# Side-chain changes in a minibinder for a deazaflavin-dependent oxidoreductase

The target is a deazaflavin-dependent oxidoreductase of the nitroreductase family, from a Caldilineaceae bacterium. The site lies along its N-terminal helical region and nearby loops, which the 68-residue binder meets with two helices and a C-terminal tail.

Target sequence: MANPFFKLFIASHVGLYRMTKGKLGGTMGTNEILLLTTTGRKSGKVRTTPVVFFRDKATFIVVASNGGAANHPAWYHNLVADRKASITVKGEEIQVKASEATGKERARLWKTITDKADQFAQYQTKTEREIPVMVLKR

Starting binder: MTEKEKEAFKLMEEYFKAAEKAVKALAKVEKNGLPETEELRRRKKDVATAFSNVVEKVYKNFPDLELD

Co-folded model of the target and the binder:
């Protein structure tokens, strides 16, 4: 029951975001949202999901927090299988290549992100997995 | 329906009512073709903020959906 409602909600969020070029659904609290489009690693189908993002110079940063759940989100696994993806930021579709931030770069980004959005620090306390920080470049 | 399922249904009703209201309000603003005044910008922001609060509420109550 809950999964069908959430699927409908995601489809609605994506649709409203696209129709309004991010005027509706482009924020959650003070955080900005992009649409991340990946290739499903099992199905080969195109998958689009709204994701909170942060800017780091000319790059886009997305956090694979999955609300602190034990498993990485599906889009993380899709990006590991195929680093090519697209993002929609308001009315602009941008082709990107994903990489996972590690070491000092991850530490820097994680601090920046958690300073702006404490909820990601709280998500990390809910799980033993290290939450991936993904860098999306043009 | 379980109590959790009733809560999810009510949340989705709240969401779709907010979505309909936001779409109508934004369409009315953009249809008029008026230049961007401070009040018009503020009204657009208020619509977007109200909708984003409901969106955040949904994500908070459905934190996990992972399908390929």
């Amino acid at each position: 029951m809950a999964n069908p409602f959430f699927k409908l909600f995601i489809a609605s969020h994506v649709g409203l975001y696209r129709m309004t070029k991010g005027k509706l659904g482009g924020t959650m609290g003070t955080n900005e949202i992009l649409l991340l489009t990946t290739t499903g690693r099992k199905s080969g189908k195109v998958r689009t999901t709204p994701v909170v993002f942060f800017r780091d110079k000319a790059t886009f940063i997305v956090v694979a927090s999955n609300g602190g759940a034990a498993n990485h989100p599906a889009w993380y696994h899709n990006l590991v299988a195929d680093r090519k993806a697209s993002i929609t930021v308001k009315g602009e579709e941008i082709q990107v290549k994903a990489s996972e931030a590690t070491g000092k770069e991850r530490a820097r980004l994680w601090k920046t992100i958690t300073d702006k959005a404490d909820q990601f620090a709280q998500y990390q306390t809910k799980t033993e997995r290290e939450i991936p920080v993904m860098v999306l470049k043009r | 329906m379980t109590e959790k399922e009733k809560e999810a249904f009510k949340l989705m009703e709240e969401y779709f009512k907010a979505a309909e209201k936001a779409v109508k309000a934004l369409a009315k603003v953009e249809k008029n073709g008026l230049p961007e005044t401070e009040e018009l910008r503020r009204r657009k922001k208020d619509v977007a903020t109200a909708f984003s609060n409901v969106v955040e509420k949904v994500y908070k109550n459905f934190p996990d959906l992972e399908l390929d």

All structures here are computational predictions, and every outcome is calculated from the modelled interface rather than measured. Each mutant is made from, and compared with, the working design, meaning the best one so far. Changes always refer to binder residues.

## 1. Ala8Glu, Tyr59Leu, Asp68Glu

This mutant is expected to be a much weaker binder. In helix 2, Leu59 keeps the tyrosine's contacts with target Phe9 and Met28 but loses Phe6, Ile10 and the hydrogen bond to His13. As the pose shifts, tail residue 68 trades hydrogen bonds to target Ser43 and Arg47 for packing against Pro73 and Trp75. Glu8 still meets target Phe5. The cost cannot be assigned to any one change.

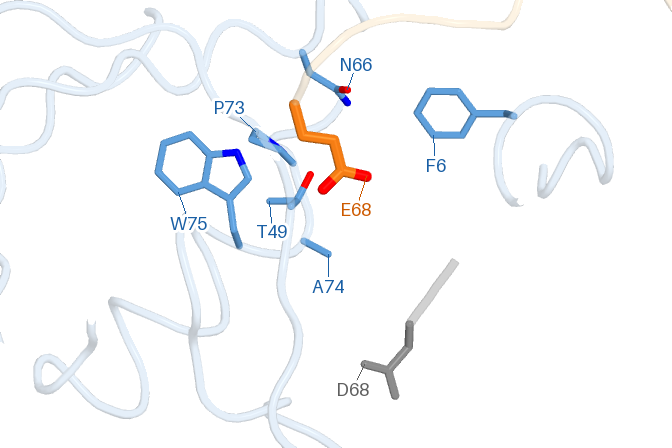
Asp68Glu near target Pro73 and Trp75, with the old side chain in gray, the new one in orange and target residues in blue. In every panel, a dashed line is a polar contact in that particular model; the text counts only contacts that most of the models share.

## 2. Phe16Trp, Glu30Tyr, Pro63Tyr

Together these changes are predicted to be deleterious. In helix 1, Trp16 covers target Leu8 and Ser12 just as phenylalanine does, while Tyr30 lies against target Lys23 without the charge for a salt bridge. Tyr63 in the tail reaches target Asn66 and Gly67, which apparently does not compensate.

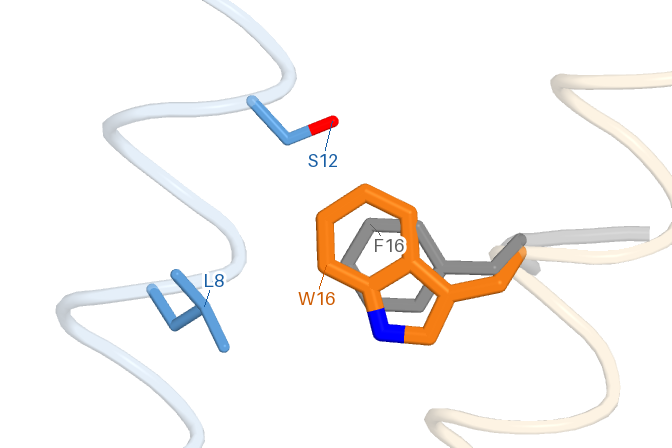
Phe16Trp beside target Leu8 and Ser12.

## 3. Leu65Val

Shortening this tail residue is computed to be favorable, and the mutant becomes the working design. Leucine rests on target Asn3 and Phe6, whereas valine makes no lasting contact with the target. The contacts do not explain the gain.

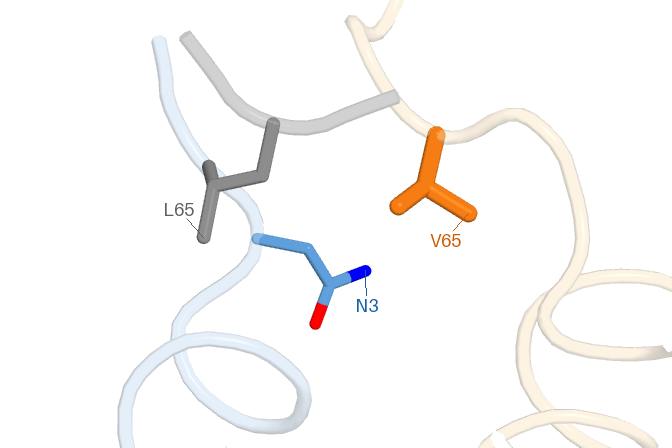
Leu65Val near target Asn3.

## 4. Met12Gly, Tyr59Gln, Lys60Glu

The combination is predicted to be neutral and is not kept. Gly12 gives up methionine's packing on target Phe5 and Phe9, and Gln59 leaves the tyrosine's largely hydrophobic patch to graze target Asn66 and Gly67. Residue 60 stays clear of the target. In the shifted pose, binder Tyr15 switches its hydrogen bond from target Ser12 to His13, so new contacts may offset the losses.

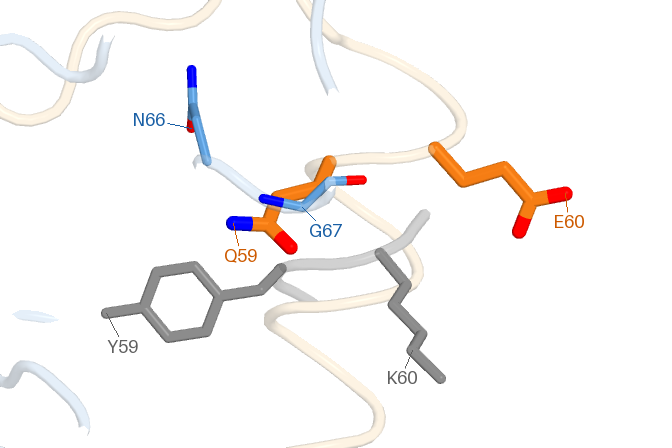
Tyr59Gln and Lys60Glu, with target Asn66 and Gly67.

## 5. Glu30Met, Phe51Ala

This pair is expected to hurt badly, and the complex can no longer be modelled with confidence. Methionine cannot form Glu30's salt bridge with target Lys23, and alanine removes the helix 2 ring that lies on target Leu16, Leu24 and Gly25. Either loss could be responsible.

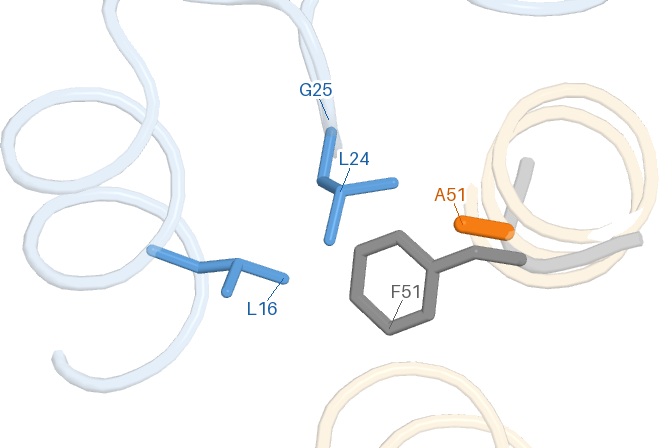
Phe51Ala with target Leu16, Leu24 and Gly25.

## 6. Val58Ile

One added methylene in helix 2 is computed to be strongly unfavorable. Both side chains meet target Phe9. Elsewhere, binder Phe51 loses target Gly25 and binder Phe62 loses target Phe5, while new hydrogen bonds form to the target backbone. Isoleucine may fit this pose poorly, but the contacts hardly account for so large a penalty.

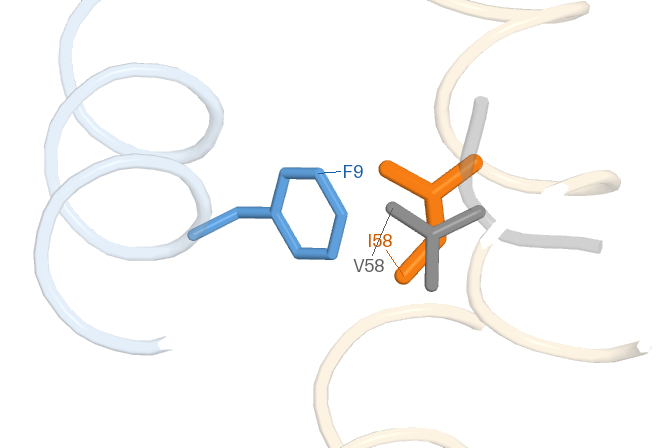
Val58Ile against target Phe9.

## 7. Ala19Val, Glu30Leu

A much weaker binder is expected from these helix 1 changes. Val19 settles on target Leu16, which alanine only brushes, but Leu30 loses the salt bridge and leaves target Lys23 altogether. The pose shifts, and binder Phe9 and Met12 come away from target Phe5 and Phe9, respectively. The lost charge pair is a plausible cause, though it is not isolated.

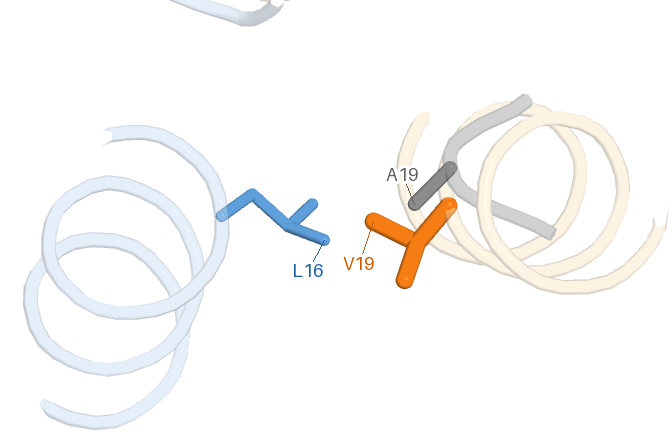
Ala19Val next to target Leu16.

## 8. Phe9Pro, Phe16Gln, Leu26Ile

These changes are predicted to be highly deleterious. Gln16 loses the ring's contacts with target Leu8 and Ser12, and Ile26 keeps target Leu24 but no longer reaches Thr20 or Lys23. Pro9 still touches target Phe5, although proline lacks a backbone amide hydrogen and may strain helix 1.

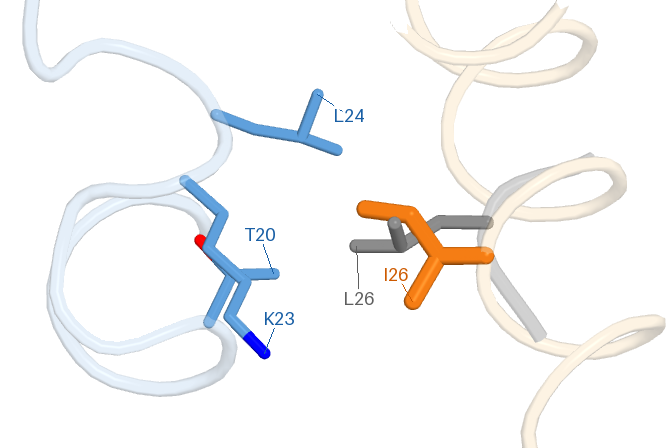
Leu26Ile with target Thr20, Lys23 and Leu24.

## 9. Ala22Gly

Removing this methyl group from helix 1 is expected to hurt. Alanine sits against target Leu24, which glycine scarcely reaches. In this background, the lost packing or glycine's lower helix propensity may outweigh new contacts from binder Ser52 to target Thr27 and Gly29.

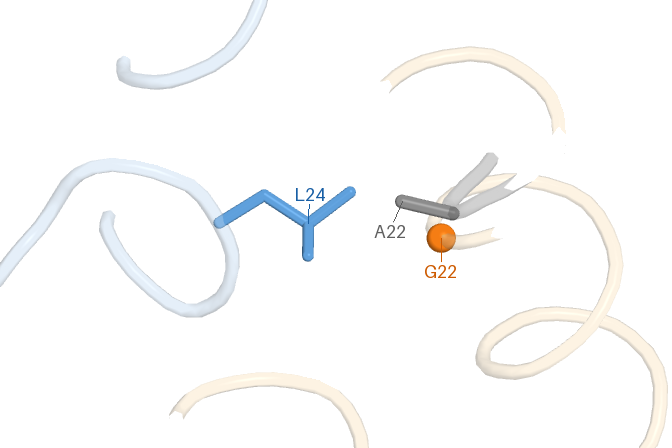
Ala22Gly beside target Leu24.

## 10. Ala22Val, Glu30Ser, Glu66Lys

The three changes are computed to be very unfavorable. Val22 loses target Leu24 despite its greater size, and Ser30 forms no salt bridge with target Lys23. The pose shifts, and binder Leu26 parts from target Thr20, Lys23 and Leu24, suggesting that this end of helix 1 lifts away. Tail residue 66 has no stable target contact with either charge.

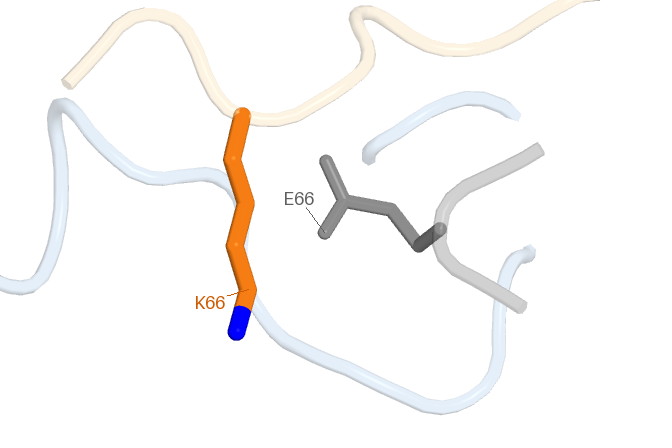
Glu66Lys, with no target residue close enough to be drawn.

## 11. Tyr15Met, Phe62Leu

This mutant is expected to be a far weaker binder, and no reliable pose emerges. In the working design, Tyr15 lies on target Phe9 and hydrogen-bonds to Ser12, while Phe62 in the tail meets target Phe5 and Phe6. Both rings are lost, along with the tyrosine hydroxyl, so their contributions cannot be separated.

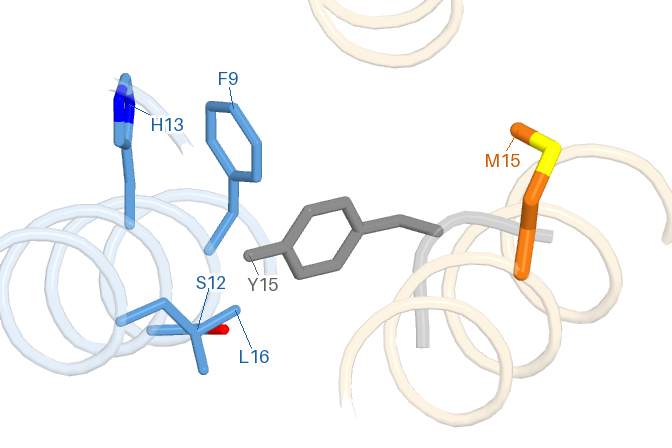
Tyr15Met laid onto the earlier pose, with target Phe9, Ser12, His13 and Leu16.

## 12. Ala22Gly, Tyr59Gln

A stronger binder is expected from this pair, which is carried into the working design. Gly22 again hardly reaches target Leu24, and Gln59 moves out to skim target Asn66 and Gly67. The binder reseats, with Met12 moving from target Phe5 to Phe6 and Tyr15 hydrogen-bonding to target His13 instead of Ser12.

Since Ala22Gly alone is predicted to hurt, Tyr59Gln makes the difference here. Glutamine probably frees the patch around target His13 for other binder residues, as also seen in mutant 4. Leu59 in mutant 1, by contrast, stays on part of that patch.

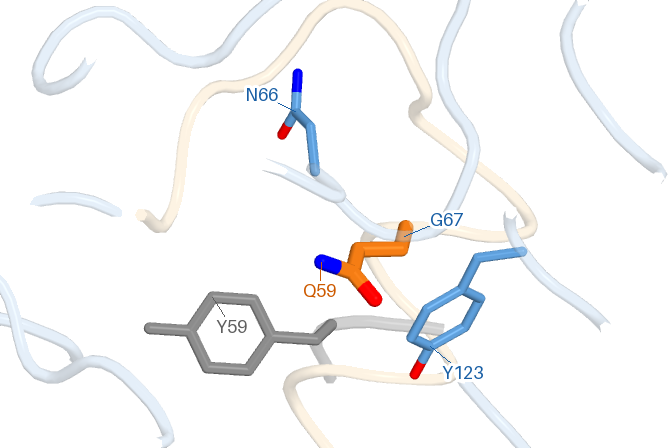
Tyr59Gln with target Asn66, Gly67 and Tyr123.

## 13. Ala19Val

On its own, this change is predicted to be neutral, and it is not retained. Valine firms up the contact with target Leu16, and binder Phe62 and Val65 pick up target Ala2 and Asn3, to no clear benefit. This tolerance points toward Glu30Leu as the problem in mutant 7, although the background differs.

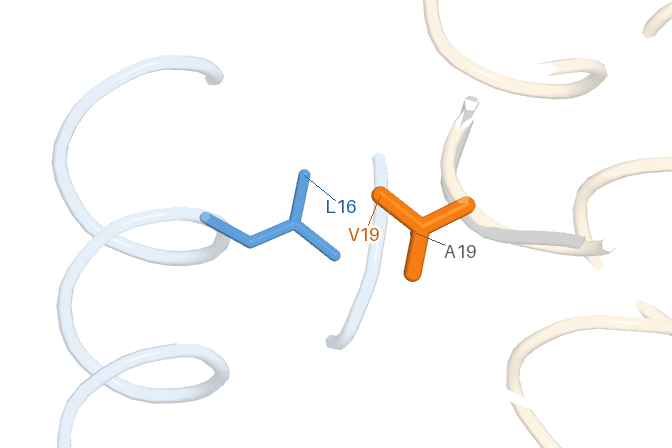
Ala19Val against target Leu16.

## 14. Ala19Val, Lys57Phe, Val58Ile

This set is expected to help, and all three changes enter the working design. Val19 again meets target Leu16, residue 57 makes no persistent target contact, and Ile58 rests on target Phe6 as valine does. Because Ala19Val alone is neutral, the gain presumably needs one or both helix 2 changes, though the contacts do not show why. Residue 58 faces target Phe6 here and Phe9 in mutant 6, which may be why isoleucine is now accommodated.

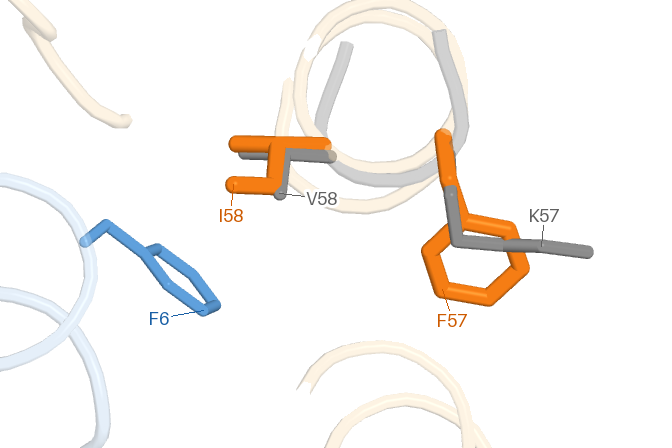
Val58Ile and Lys57Phe, with target Phe6.

## 15. Phe51Met, Phe62Leu, Asp68Asn

These changes are computed to be unfavorable. In the reseated binder, Phe51 sits among target Phe9, Ile10, His13, Met28 and Pro50; methionine gains Ile33 but loses Ile10. Leu62 slips from target Phe6 to Ala2, and binder Ala8 and Met12 also lose that ring. Asn68 drops the hydrogen bonds to the backbone of target Ala74 and Trp75. Any of these losses may contribute.

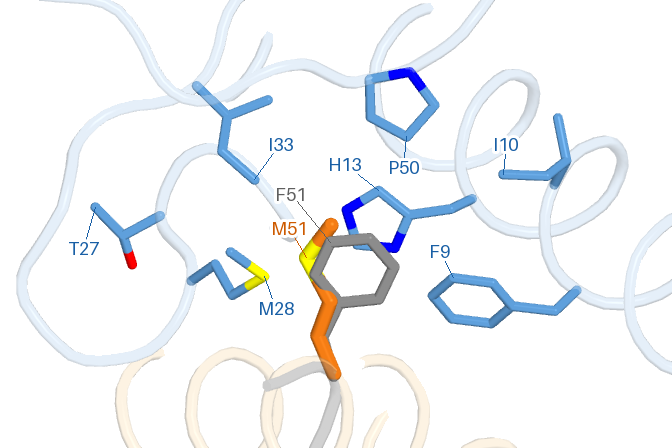
Phe51Met among target Phe9, Ile10, His13, Met28, Ile33 and Pro50.

## 16. Phe51Tyr

Adding a hydroxyl is expected to make little difference, so phenylalanine stays. Tyrosine keeps the contacts with target Phe9, Ile10, His13, Met28 and Pro50 and adds no hydrogen bond. The ring appears to be what suits this mostly hydrophobic pocket.

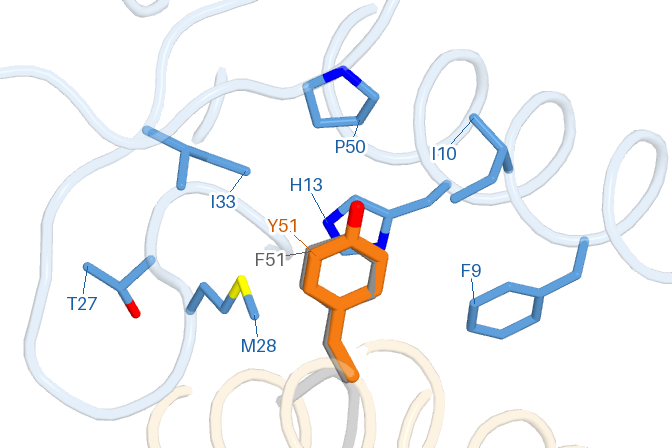
Phe51Tyr among target Phe9, Ile10, His13, Met28 and Pro50.

## 17. Leu26Trp, Phe51Val, Ile58Val

This mutant is expected to be a weaker binder. Trp26 adds target Met19 to leucine's contacts, and Val58 stays on target Phe6, but Val51 falls short of target Ile10 and Pro50. Binder Tyr15 also returns from target His13 to Ser12. An underfilled pocket at position 51 is a likely contributor, although the other changes cannot be excluded.

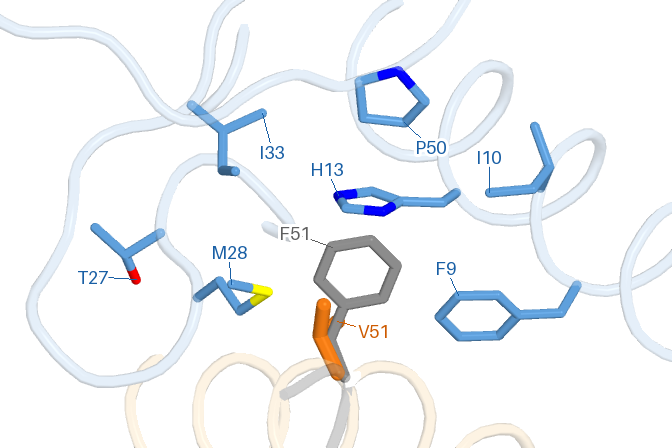
Phe51Val with target Phe9, Ile10, His13, Met28 and Pro50.

## 18. Phe9Ile, Tyr15Met, Gly22Val

The combination is predicted to be severely deleterious and yields no trustworthy pose. It removes the ring that meets target Phe5 and the tyrosine that hydrogen-bonds to target His13, and puts a branched side chain near target Leu24. Mutant 11 shares both Tyr15Met and the uncertain pose, which suggests, without proving, that the tyrosine helps to seat the binder.

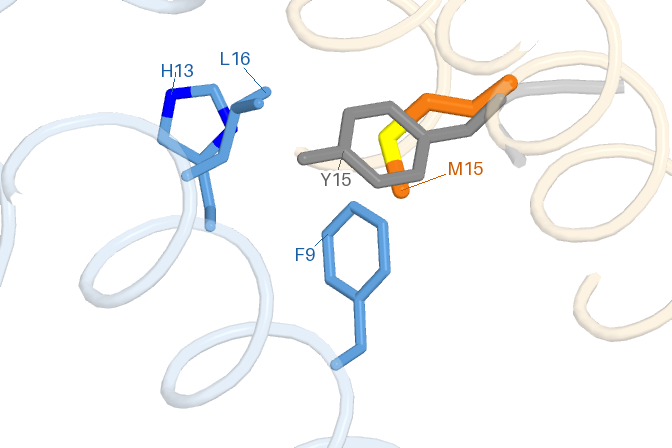
Tyr15Met laid onto the earlier pose, with target Phe9, His13 and Leu16.

## 19. Ser52Gly, Asp68Asn

The predicted effect is neutral, and the working design stands. Gly52 in helix 2 loses most of serine's contact with target Met28. Asn68 stays on target Thr49 and Trp75 and hydrogen-bonds to Ala74 and Trp75 backbone to backbone. The side-chain charge therefore seems dispensable, making Asp68Asn a less likely sole cause of the loss in mutant 15.

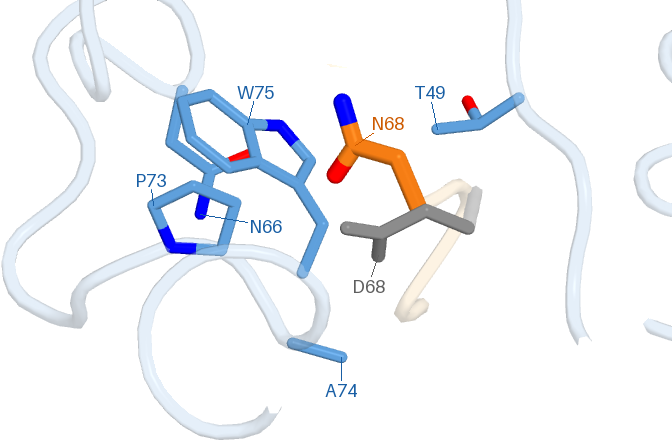
Asp68Asn with target Thr49, Ala74 and Trp75.

## The final design

The best design overall is mutant 14, which carries Ala19Val, Ala22Gly, Lys57Phe, Val58Ile, Tyr59Gln and Leu65Val. Its interface is modelled with confidence, and it is expected to be a much stronger binder than the starting design.

Final binder: MTEKEKEAFKLMEEYFKAVEKGVKALAKVEKNGLPETEELRRRKKDVATAFSNVVEFIQKNFPDVELD

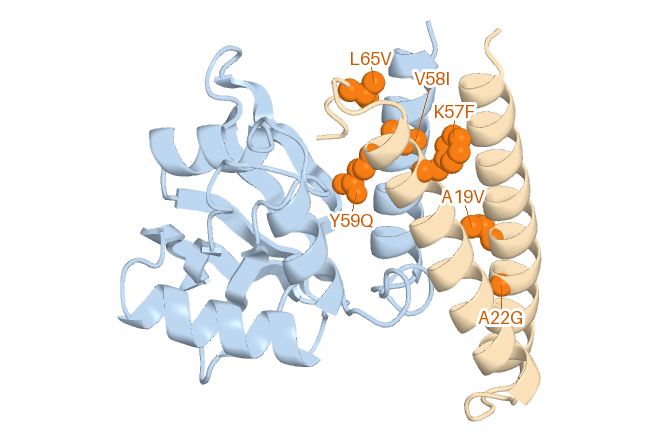
The final complex, with the target in pale blue, the binder in pale orange and the side chains that differ from the start as orange spheres.

## What the predictions favor at this site

The predictions favor hydrophobic coverage of the target's N-terminal helix. An aromatic ring at binder position 51, phenylalanine or tyrosine, fills the pocket formed by target Phe9, Ile10, His13, Met28 and Pro50. Binder Met12, Ile58, Phe62 and Leu67 gather around target Phe6, while binder Phe9 and Phe16 cover target Phe5 and Phe9, respectively.

Among polar contacts, they favor tyrosine at position 15, hydrogen-bonded to target His13, and glutamate at 30, paired with target Lys23, with binder Leu26 packed alongside. Every mutant replacing Tyr15 or Glu30 fares worse, though always with other changes present. At position 59, glutamine is preferred to tyrosine, at least alongside Gly22, apparently because it leaves the central patch open. Position 68 accepts aspartate or asparagine against the backbone of target Ala74 and Trp75.

On the evidence of combined changes, it seems best to avoid small side chains at 51, loss of the charge at 30, loss of the rings at 9, 15, 16 or 62, and valine at 22. Extra contact is not necessarily rewarded, and context matters: Ala22Gly and Val58Ile are each predicted to hurt alone in the earlier pose, yet both belong to the best design.